The surface covered by this nanobody lay across several strands of the bacterial ethanolamine utilization protein EutQ, the adjoining loops, and a helix and short tail at the end of the chain. It offered a mixture of tryptophans, leucines and charged side chains of both signs.

The target sequence was: MSARVIKAADVEMTHRGGPPGIARVGRAISPDLSPSMAAGFAEFDGCEVEWTVLYDEIVYVIEGEFRLGTKDGELTAQAGDVMWIPEGTSLVYRGTKARIFYTVHPGNWKDRLAE

The nanobody started as: QVQLVEYGGGSVQAGGYLRLSCVASGSSDTIVVMGWYRQAPGKERELVASIIQNFDEDYADSVKGRFTISRDNAKNTVYLQMNSLKPEDTAVYYCAAKFPADLRRAYWGQGTQVTVSS

This is the structural model for those sequences.
């Protein structure tokens, strides 16, 4: 297994949420490449996507405004900011013309749910 | 104390249908991961269908297009609609669930028998 580049243009973005608004996600690093880490890109614009993270997640905001609704209130991040989201957090992803890079640990979290 | 109880098992002729339900009690949290499993005599337990929250459904190839998993969060209940049943579907069906407080711990029901006669 060797280091490689995943070109942003080769990452296919698919529908994740909306209407209202839109959310898209594109996986760059999958469990086939790394069981310890997964990573990709996501876009959020005018949408609300409910989720409970089943992994630890780090987000880097590439552009726009990324927001995270939690039981304790809403967190807001701008381009250049990093957001940490621990396993078990129930949340709502929101954004205004937001594009993010995300990474999660473990990368094979879906396989571990069957355990 | 979390408890899962399956309902809806029974005997049906091939081509028939059944709807299983799995009712969770004893938790203030909503189920985040749920699976239906089955075990026929002399066989290993196998995943039939799973749902991660409201978005990610997965099905065993042998049941795709015939079975549908769904959930009602207000009742803390998960369902398995089983259509076009075949004798090969005969098994004890179990539900299993995970909650946000500890994603490494699965809770299991006691199982409900499904028998499909030809």
């Amino acid at each position: 297994m060797s280091a490689r580049v995943i070109k942003a243009a080769d990452v296919e973005m698919t529908h994740r949420g909306g209407p209202p608004g839109i959310a898209r996600v594109g996986r760059a690093i999958s469990p086939d490449l790394s069981p310890s880490m997964a990573a990709g890109f996501a876009e959020f614009d005018g949408c609300e996507v409910e989720w409970t993270v089943l992994y630890d997640e780090i987000v880097y905001v590439i552009e726009g405004e990324f927001r995270l609704g939690t039981k304790d209130g809403e967190l807001t991040a701008q381009a250049g900011d990093v957001m940490w989201i621990p396993e078990g957090t129930s949340l709502v992803y929101r954004g205004t013309k937001a594009r993010i890079f995300y990474t999660v640990h473990p990368g094979n979290w879906k396989d571990r749910l069957a355990e | 104390q979390v408890q899962l109880v399956e309902y809806g098992g029974g005997s049906v002729q091939a081509g028939g249908y059944l709807r299983l339900s799995c009712v969770a009690s004893g938790s203030s949290d909503t189920i985040v991961v749920m699976g239906w499993y089955r075990q026929a005599p002399g066989k290993e337990r196998e995943l039939v269908a799973s749902i991660i929250q409201n978005f990610d459904e997965d099905y065993a190839d042998s049941v795709k297009g015939r079975f549908t998993i769904s959930r009602d969060n207000a009742k803390n209940t998960v369902y398995l609609q089983m259509n076009s049943l075949k004798p090969e579907d005969t098994a004890v069906y179990y539900c299993a669930a995970k909650f946000p407080a500890d994603l490494r711990r699965a809770y299991w029901g006691q199982g409900t028998q499904v028998t499909v006669s030809s």

All structures and outcomes here were predicted computationally, and none was checked by experiment. Residues are numbered sequentially along each chain, without an antibody numbering scheme. Every edit was made in the binder, on the best design so far, called the parent.

The first mutant was Ala106→Pro, in CDR3. The starting design could not be placed reliably on the target, so the alanine had no contacts to assign. The edit left the nanobody an about equally good predicted binder, and it was not kept. The proline rested against Ala114 and Glu115 in the target's tail, to no evident advantage.

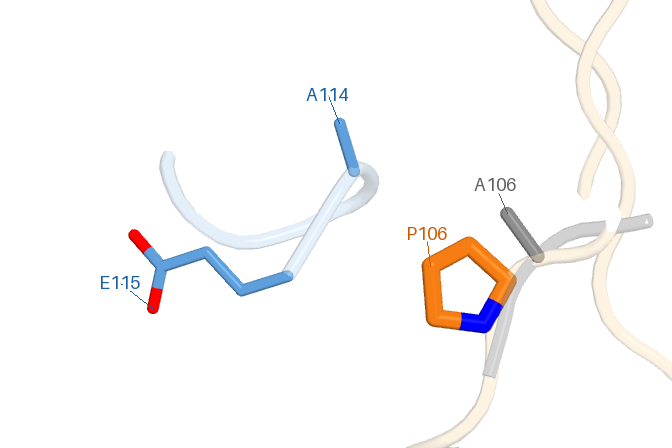
Ala106→Pro is shown with the old side chain in gray, the new one in orange, and target Ala114 and Glu115 in blue. In every panel, a dashed line is a polar contact in that particular model; some don't hold up in repeat predictions, and the text doesn't count them.

Leu103→Val changed another CDR3 residue whose contacts were undefined. When assessed, this mutant outperformed the parent in predicted binding and took its place. The valine sat against target loop residues Leu54, Glu87 and Gly88. A shorter, less flexible hydrophobic side chain may have fitted this patch more readily.

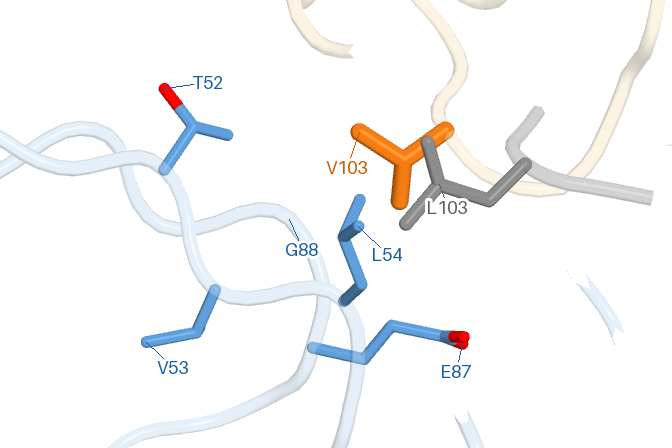
Leu103→Val is shown near target Leu54, Glu87 and Gly88.

Asn54→Phe replaced a CDR2 residue that had no consistent contact with the target. It seemed to leave predicted affinity intact, and the parent stayed. The ring lay against target Glu50, and binder Asp56 gained a salt bridge to target Arg16. A glutamate probably offered the ring little hydrophobic surface.

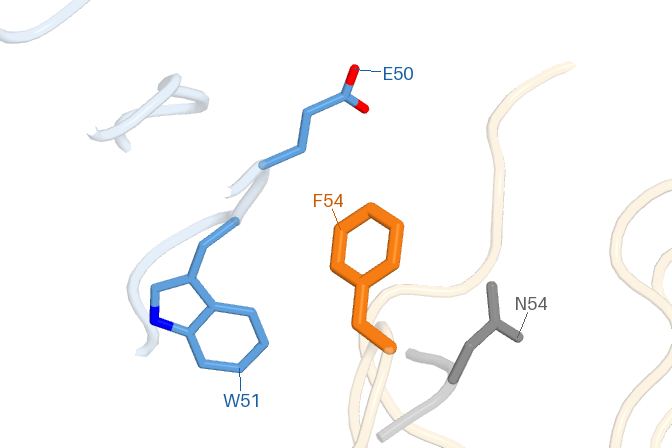
Asn54→Phe appears beside target Glu50 and Trp51.

Ile52→Leu + Asp56→Glu altered CDR2 twice. The isoleucine had touched target Trp51, Trp109, Lys110 and Leu113, while the aspartate had paired with that same lysine. On this prediction, the edits made binding stronger, and both were carried forward. The leucine confined itself to the two tryptophans, the glutamate formed salt bridges with target Arg16, Arg27 and Lys110, and binder Gln53 gained a hydrogen bond to target Thr52. The extra methylene plausibly let the acid reach further into the basic cluster, although this mutant alone could not apportion the credit.

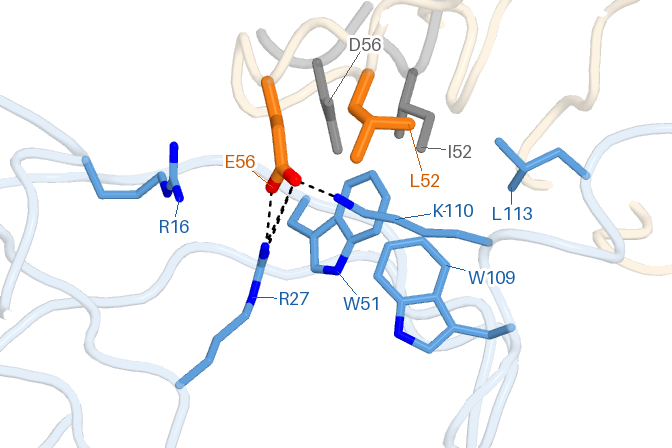
Ile52→Leu + Asp56→Glu is shown among target Arg16, Arg27, Trp51, Trp109 and Lys110.

Lys98→Met removed a CDR3 amine. The lysine had hydrogen-bonded to the backbone of target Arg112 and leaned on the adjacent Leu113. With the edit, computed affinity fell. Methionine packed against both residues, and binder Tyr37 and Ala106 gained contact with target Leu113, but the alanine lost its hold on target Ala114 and Glu115. Methionine cannot donate a side-chain hydrogen bond, and extra packing apparently did not replace that polar anchor at the helix end.

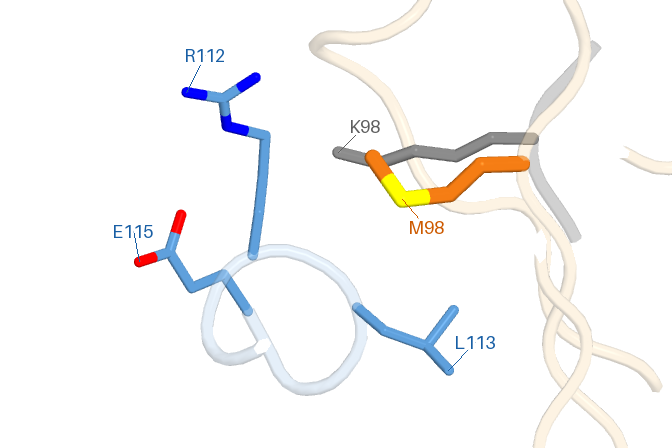
Lys98→Met is drawn with target Arg112, Leu113 and Glu115.

Val103→Ser put a small polar residue where valine had covered target Leu54, Glu87 and Gly88. The prediction suggested much poorer binding. Serine only grazed that patch. Binder Asp58 also lost its salt bridge to target Lys110, and binder Ala106 its backbone hydrogen bond to target Glu115. Taken with the earlier leucine, this implied that the site needed a compact but still hydrophobic side chain.

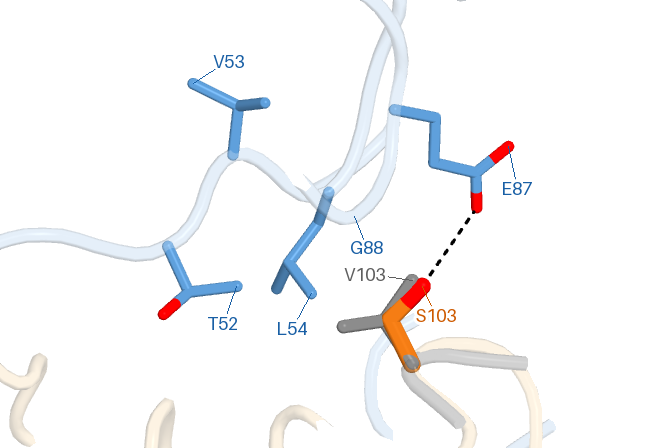
Val103→Ser appears against target Leu54, Glu87 and Gly88.

Val32→Thr + Ala106→Phe combined edits in CDR1 and CDR3. The valine had contacted target Trp51, Thr52 and Leu54, and the alanine had touched target Ala114 while bonding backbone to backbone with the neighbouring Glu115. The pair left the nanobody a far weaker predicted binder. Threonine kept the valine's partners, whereas phenylalanine lay on target Leu113 and Ala114 without the backbone bond. Binder Gln53 lost its hydrogen bond, and that of binder Lys98 moved to target Leu113. Either a hydroxyl in a nonpolar patch or bulk against the tail could have been responsible.

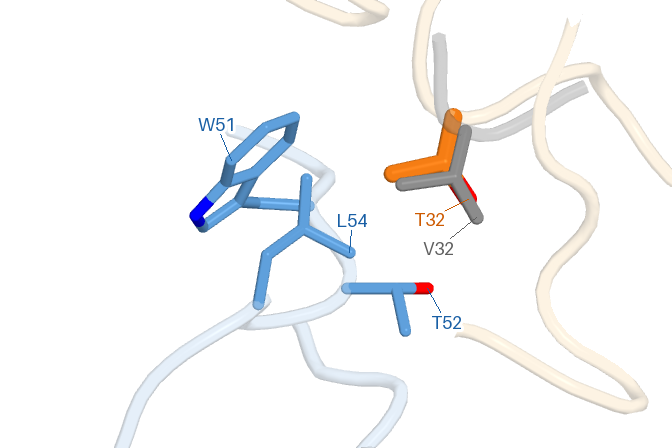
Val32→Thr is shown with target Trp51, Thr52 and Leu54.

Val32→Pro changed only the valine that spanned target Trp51, Thr52 and Leu54. On assessment, the mutant underperformed the parent in modelled binding. Proline retained just the threonine contact. Although binder Pro100 picked up target Leu54 and Gly88, binder Asp58 lost its salt bridge. The likely cost was the valine's hydrophobic coverage, perhaps compounded by a constrained CDR1 backbone.

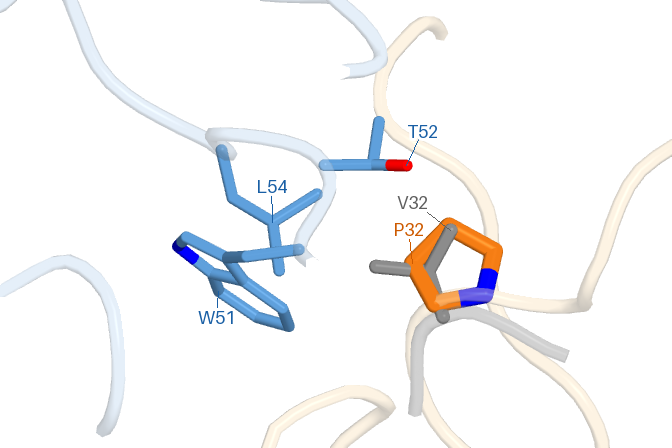
Val32→Pro is drawn beside target Trp51, Thr52 and Leu54.

Ser50→Pro + Ala106→Thr replaced a CDR2 serine that had brushed target Leu113, along with the alanine that held target Ala114 and Glu115. Together they seemed to diminish predicted affinity. Proline remained marginal to the interface, while threonine kept the packing and hydrogen-bonded to the backbone of target Leu113 and Glu115. Binder Tyr37 gained a hydrogen bond too, but binder Gln53 and Lys98 lost theirs. That exchange may have been unfavorable, or proline may have strained CDR2.

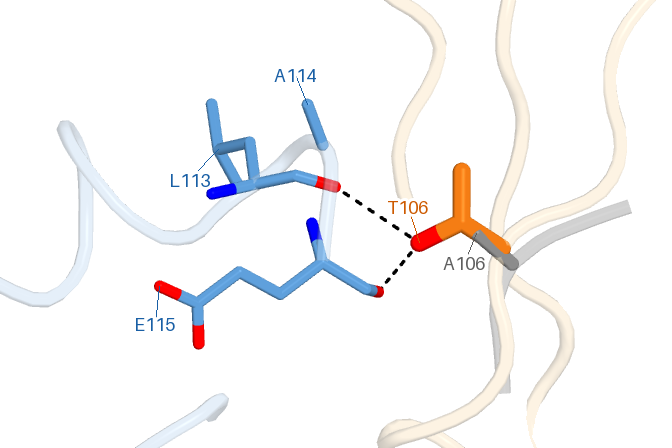
Ala106→Thr appears with target Leu113, Ala114 and Glu115.

Asn54→Phe came up again, now in a parent whose asparagine skimmed target Arg16, Val49, Glu50 and Trp51. On this prediction, the edit strengthened binding, and the mutant became the parent. The ring settled against target Arg16, Val49 and Trp51, though binder Gln53 gave up a hydrogen bond to target Thr52. Arginine, valine and tryptophan all make good neighbours for an aromatic ring. The intervening edits at binder positions 52 and 56 had probably brought this site within reach, which would explain why the same substitution had been neutral before.

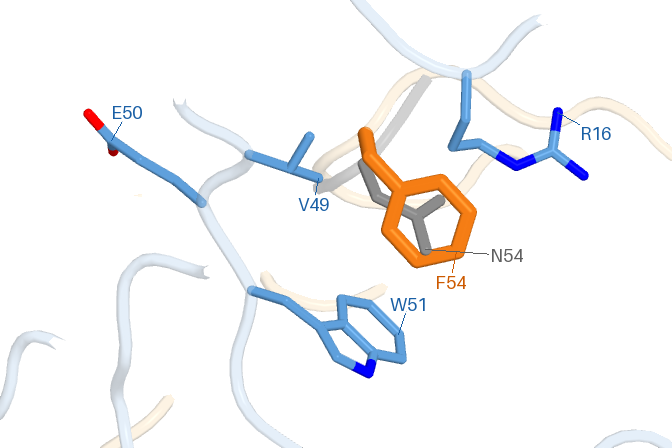
Asn54→Phe is shown among target Arg16, Val49, Glu50 and Trp51.

Glu56→Asp shortened the acid that had bridged target Arg16, Arg27 and Lys110. With this edit, predicted affinity dropped. Aspartate still paired with target Arg16 and Lys110 but missed Arg27, and binder Gln53 lost its hydrogen bond to the backbone of target Thr52. Since the charge was unchanged, reach was the likely difference.

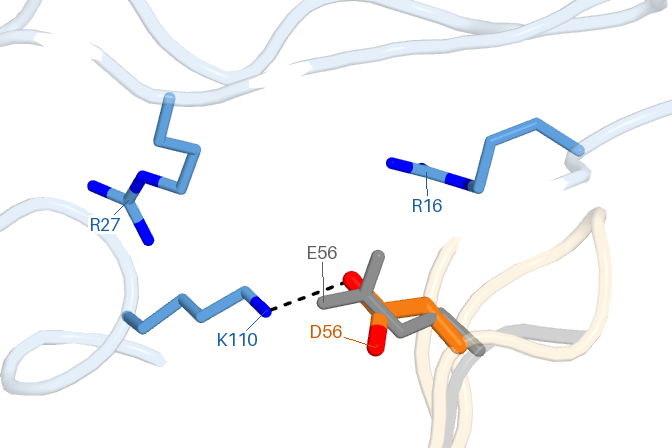
Glu56→Asp is drawn with target Arg16, Arg27 and Lys110.

Asp58→Ser neutralized the other CDR2 acid paired with target Lys110. The calculation pointed to much poorer binding. Serine found no lasting partner, and no other contacts changed, so the salt bridge itself appeared to be a major support of the interface.

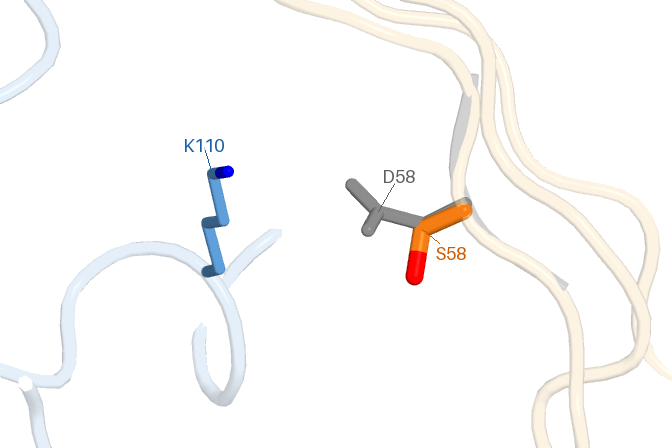
Asp58→Ser appears next to target Lys110.

Glu56→Asp + Asp58→Ser changed both acids, which between them had engaged target Arg16, Arg27 and Lys110. This left the nanobody a much weaker binder in the prediction. The new aspartate bridged only to target Arg16, and serine made no stable contact, so the target lysine lost both partners. New packing of binder Phe55 on target Trp51 and Trp109 evidently could not compensate.

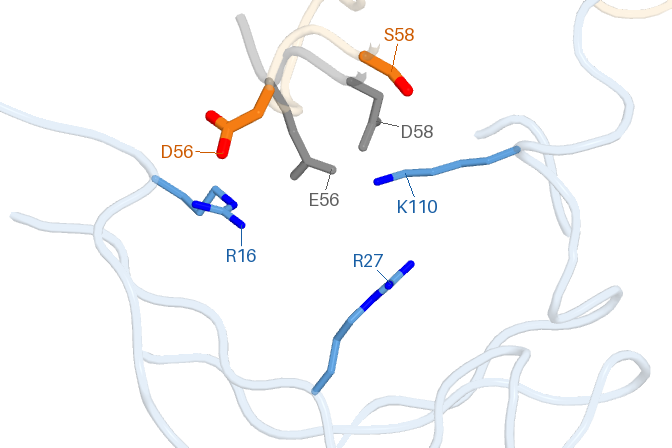
Glu56→Asp + Asp58→Ser is shown with target Arg16, Arg27 and Lys110.

Arg105→Asn replaced a CDR3 residue in glancing contact with target Glu115. When assessed, the mutant performed like the parent in predicted binding and was not retained. Asparagine was just as peripheral. The arginine had formed no salt bridge, so presumably there was little to lose.

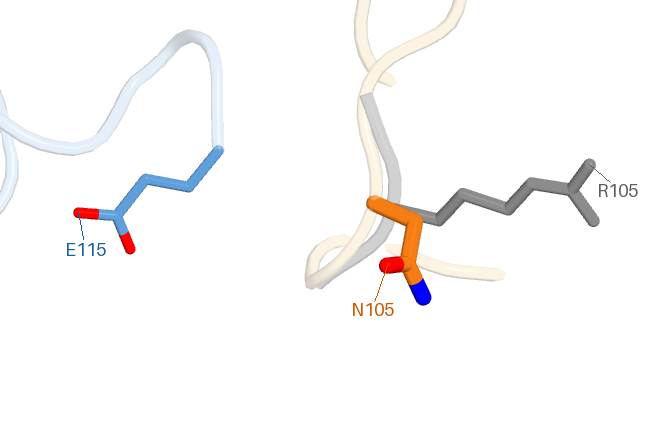
Arg105→Asn is drawn beside target Glu115.

Glu57→Thr + Ala106→Pro changed a CDR2 glutamate with no regular partner and the alanine resting on target Ala114. The pair seemed to preserve computed affinity, and the parent stood. Threonine also stayed clear of the target, while proline touched target Ala114 and Glu115. As in the first mutant, the tail appeared to accept proline without rewarding it.

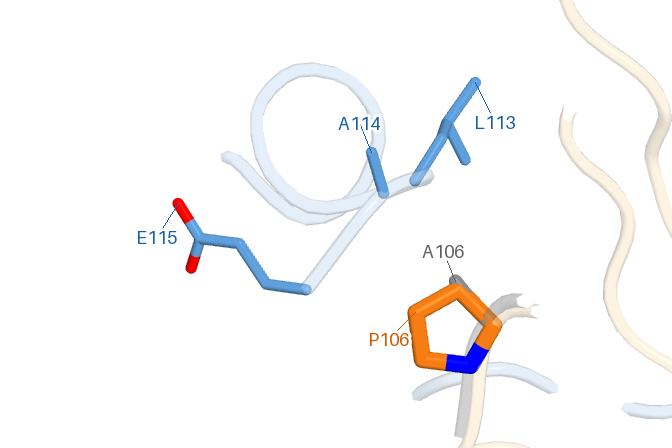
Ala106→Pro appears with target Leu113, Ala114 and Glu115.

Arg104→Lys exchanged the CDR3 residue that had packed against target Glu87 and formed a salt bridge with it. On this prediction, binding was about the same, and arginine stayed. Lysine reproduced both interactions, suggesting that either long, positive side chain would serve.

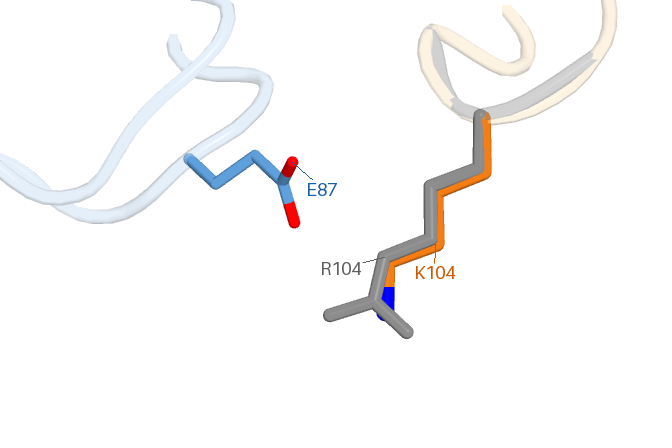
Arg104→Lys is shown next to target Glu87.

Leu52→Ile + Ala106→Pro altered the leucine on target Trp51 and Trp109 and the alanine on target Ala114. With these edits, modelled affinity fell sharply. Isoleucine kept both tryptophans and added target Lys110, whose salt bridge with binder Asp58 disappeared. Proline made its usual tail contacts, and because it had been tolerated before, isoleucine was the likelier cause.

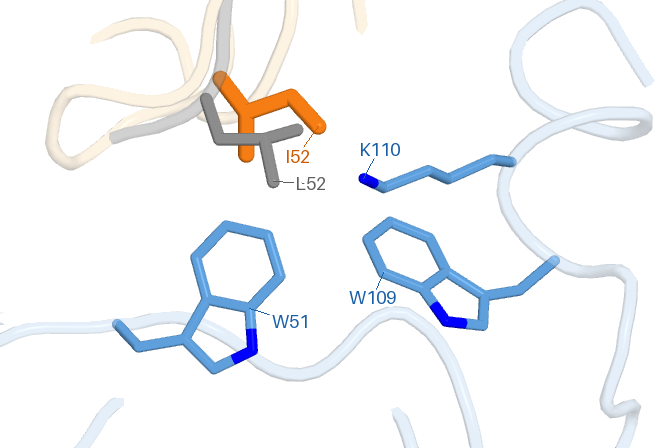
Leu52→Ile is drawn with target Trp51, Trp109 and Lys110.

Leu52→Ile alone replaced the same leucine on target Trp51 and Trp109. Its evaluation suggested far poorer predicted binding, so the loss did not require proline. Isoleucine touched both tryptophans and target Leu113, but binder Phe54 came away from target Arg16 and Trp51, and binder Asp58 again lost its salt bridge. Branching closer to the backbone probably displaced the surrounding CDR2 contacts.

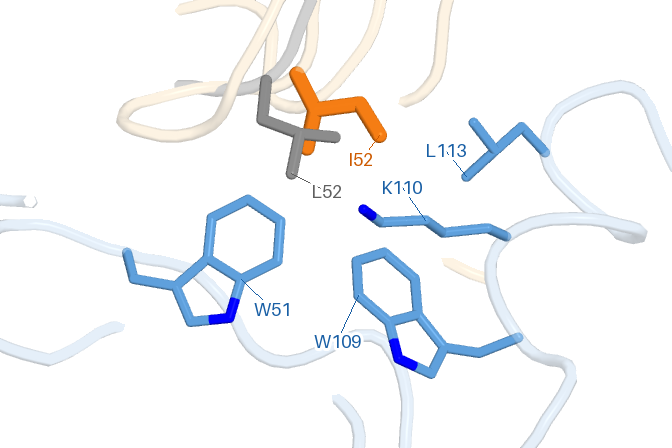
Leu52→Ile appears among target Trp51, Trp109, Lys110 and Leu113.

The best design carried Ile52→Leu + Asn54→Phe + Asp56→Glu + Leu103→Val. It was predicted to bind far better than the start, although confidence in its interface was only moderate.

Its sequence was: QVQLVEYGGGSVQAGGYLRLSCVASGSSDTIVVMGWYRQAPGKERELVASILQFFEEDYADSVKGRFTISRDNAKNTVYLQMNSLKPEDTAVYYCAAKFPADVRRAYWGQGTQVTVSS

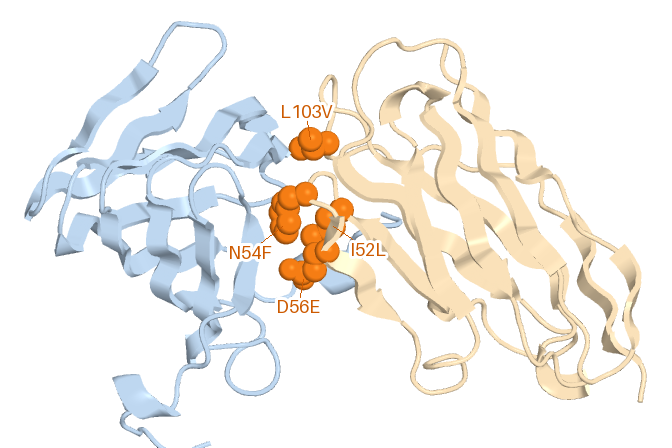
The whole final complex is shown with the target in pale blue, the binder in pale orange, and side chains that differ from the start as orange spheres.

Overall, the predictions favored a binder whose CDR2 combined hydrophobic fit with well-placed acids: leucine at 52 on the target's two tryptophans, phenylalanine at 54 once its neighbours were in place, glutamate at 56 to span the basic cluster, and aspartate at 58 for target Lys110. They also favored valines at binder positions 32 and 103 around target Leu54, and lysine at 98 to bond to the helix backbone. Arginine or lysine served at binder position 104, alanine or proline at 106, and positions 57 and 105 tolerated the changes tried. The binder edits to avoid were isoleucine at 52, a shorter acid at 56, loss of charge at 58 or 98, proline at 32 and serine at 103. Extra contacts with the target's tail brought no evident gain, whereas every mutant that lost the bridge from binder Asp58 to target Lys110 was predicted to bind less well.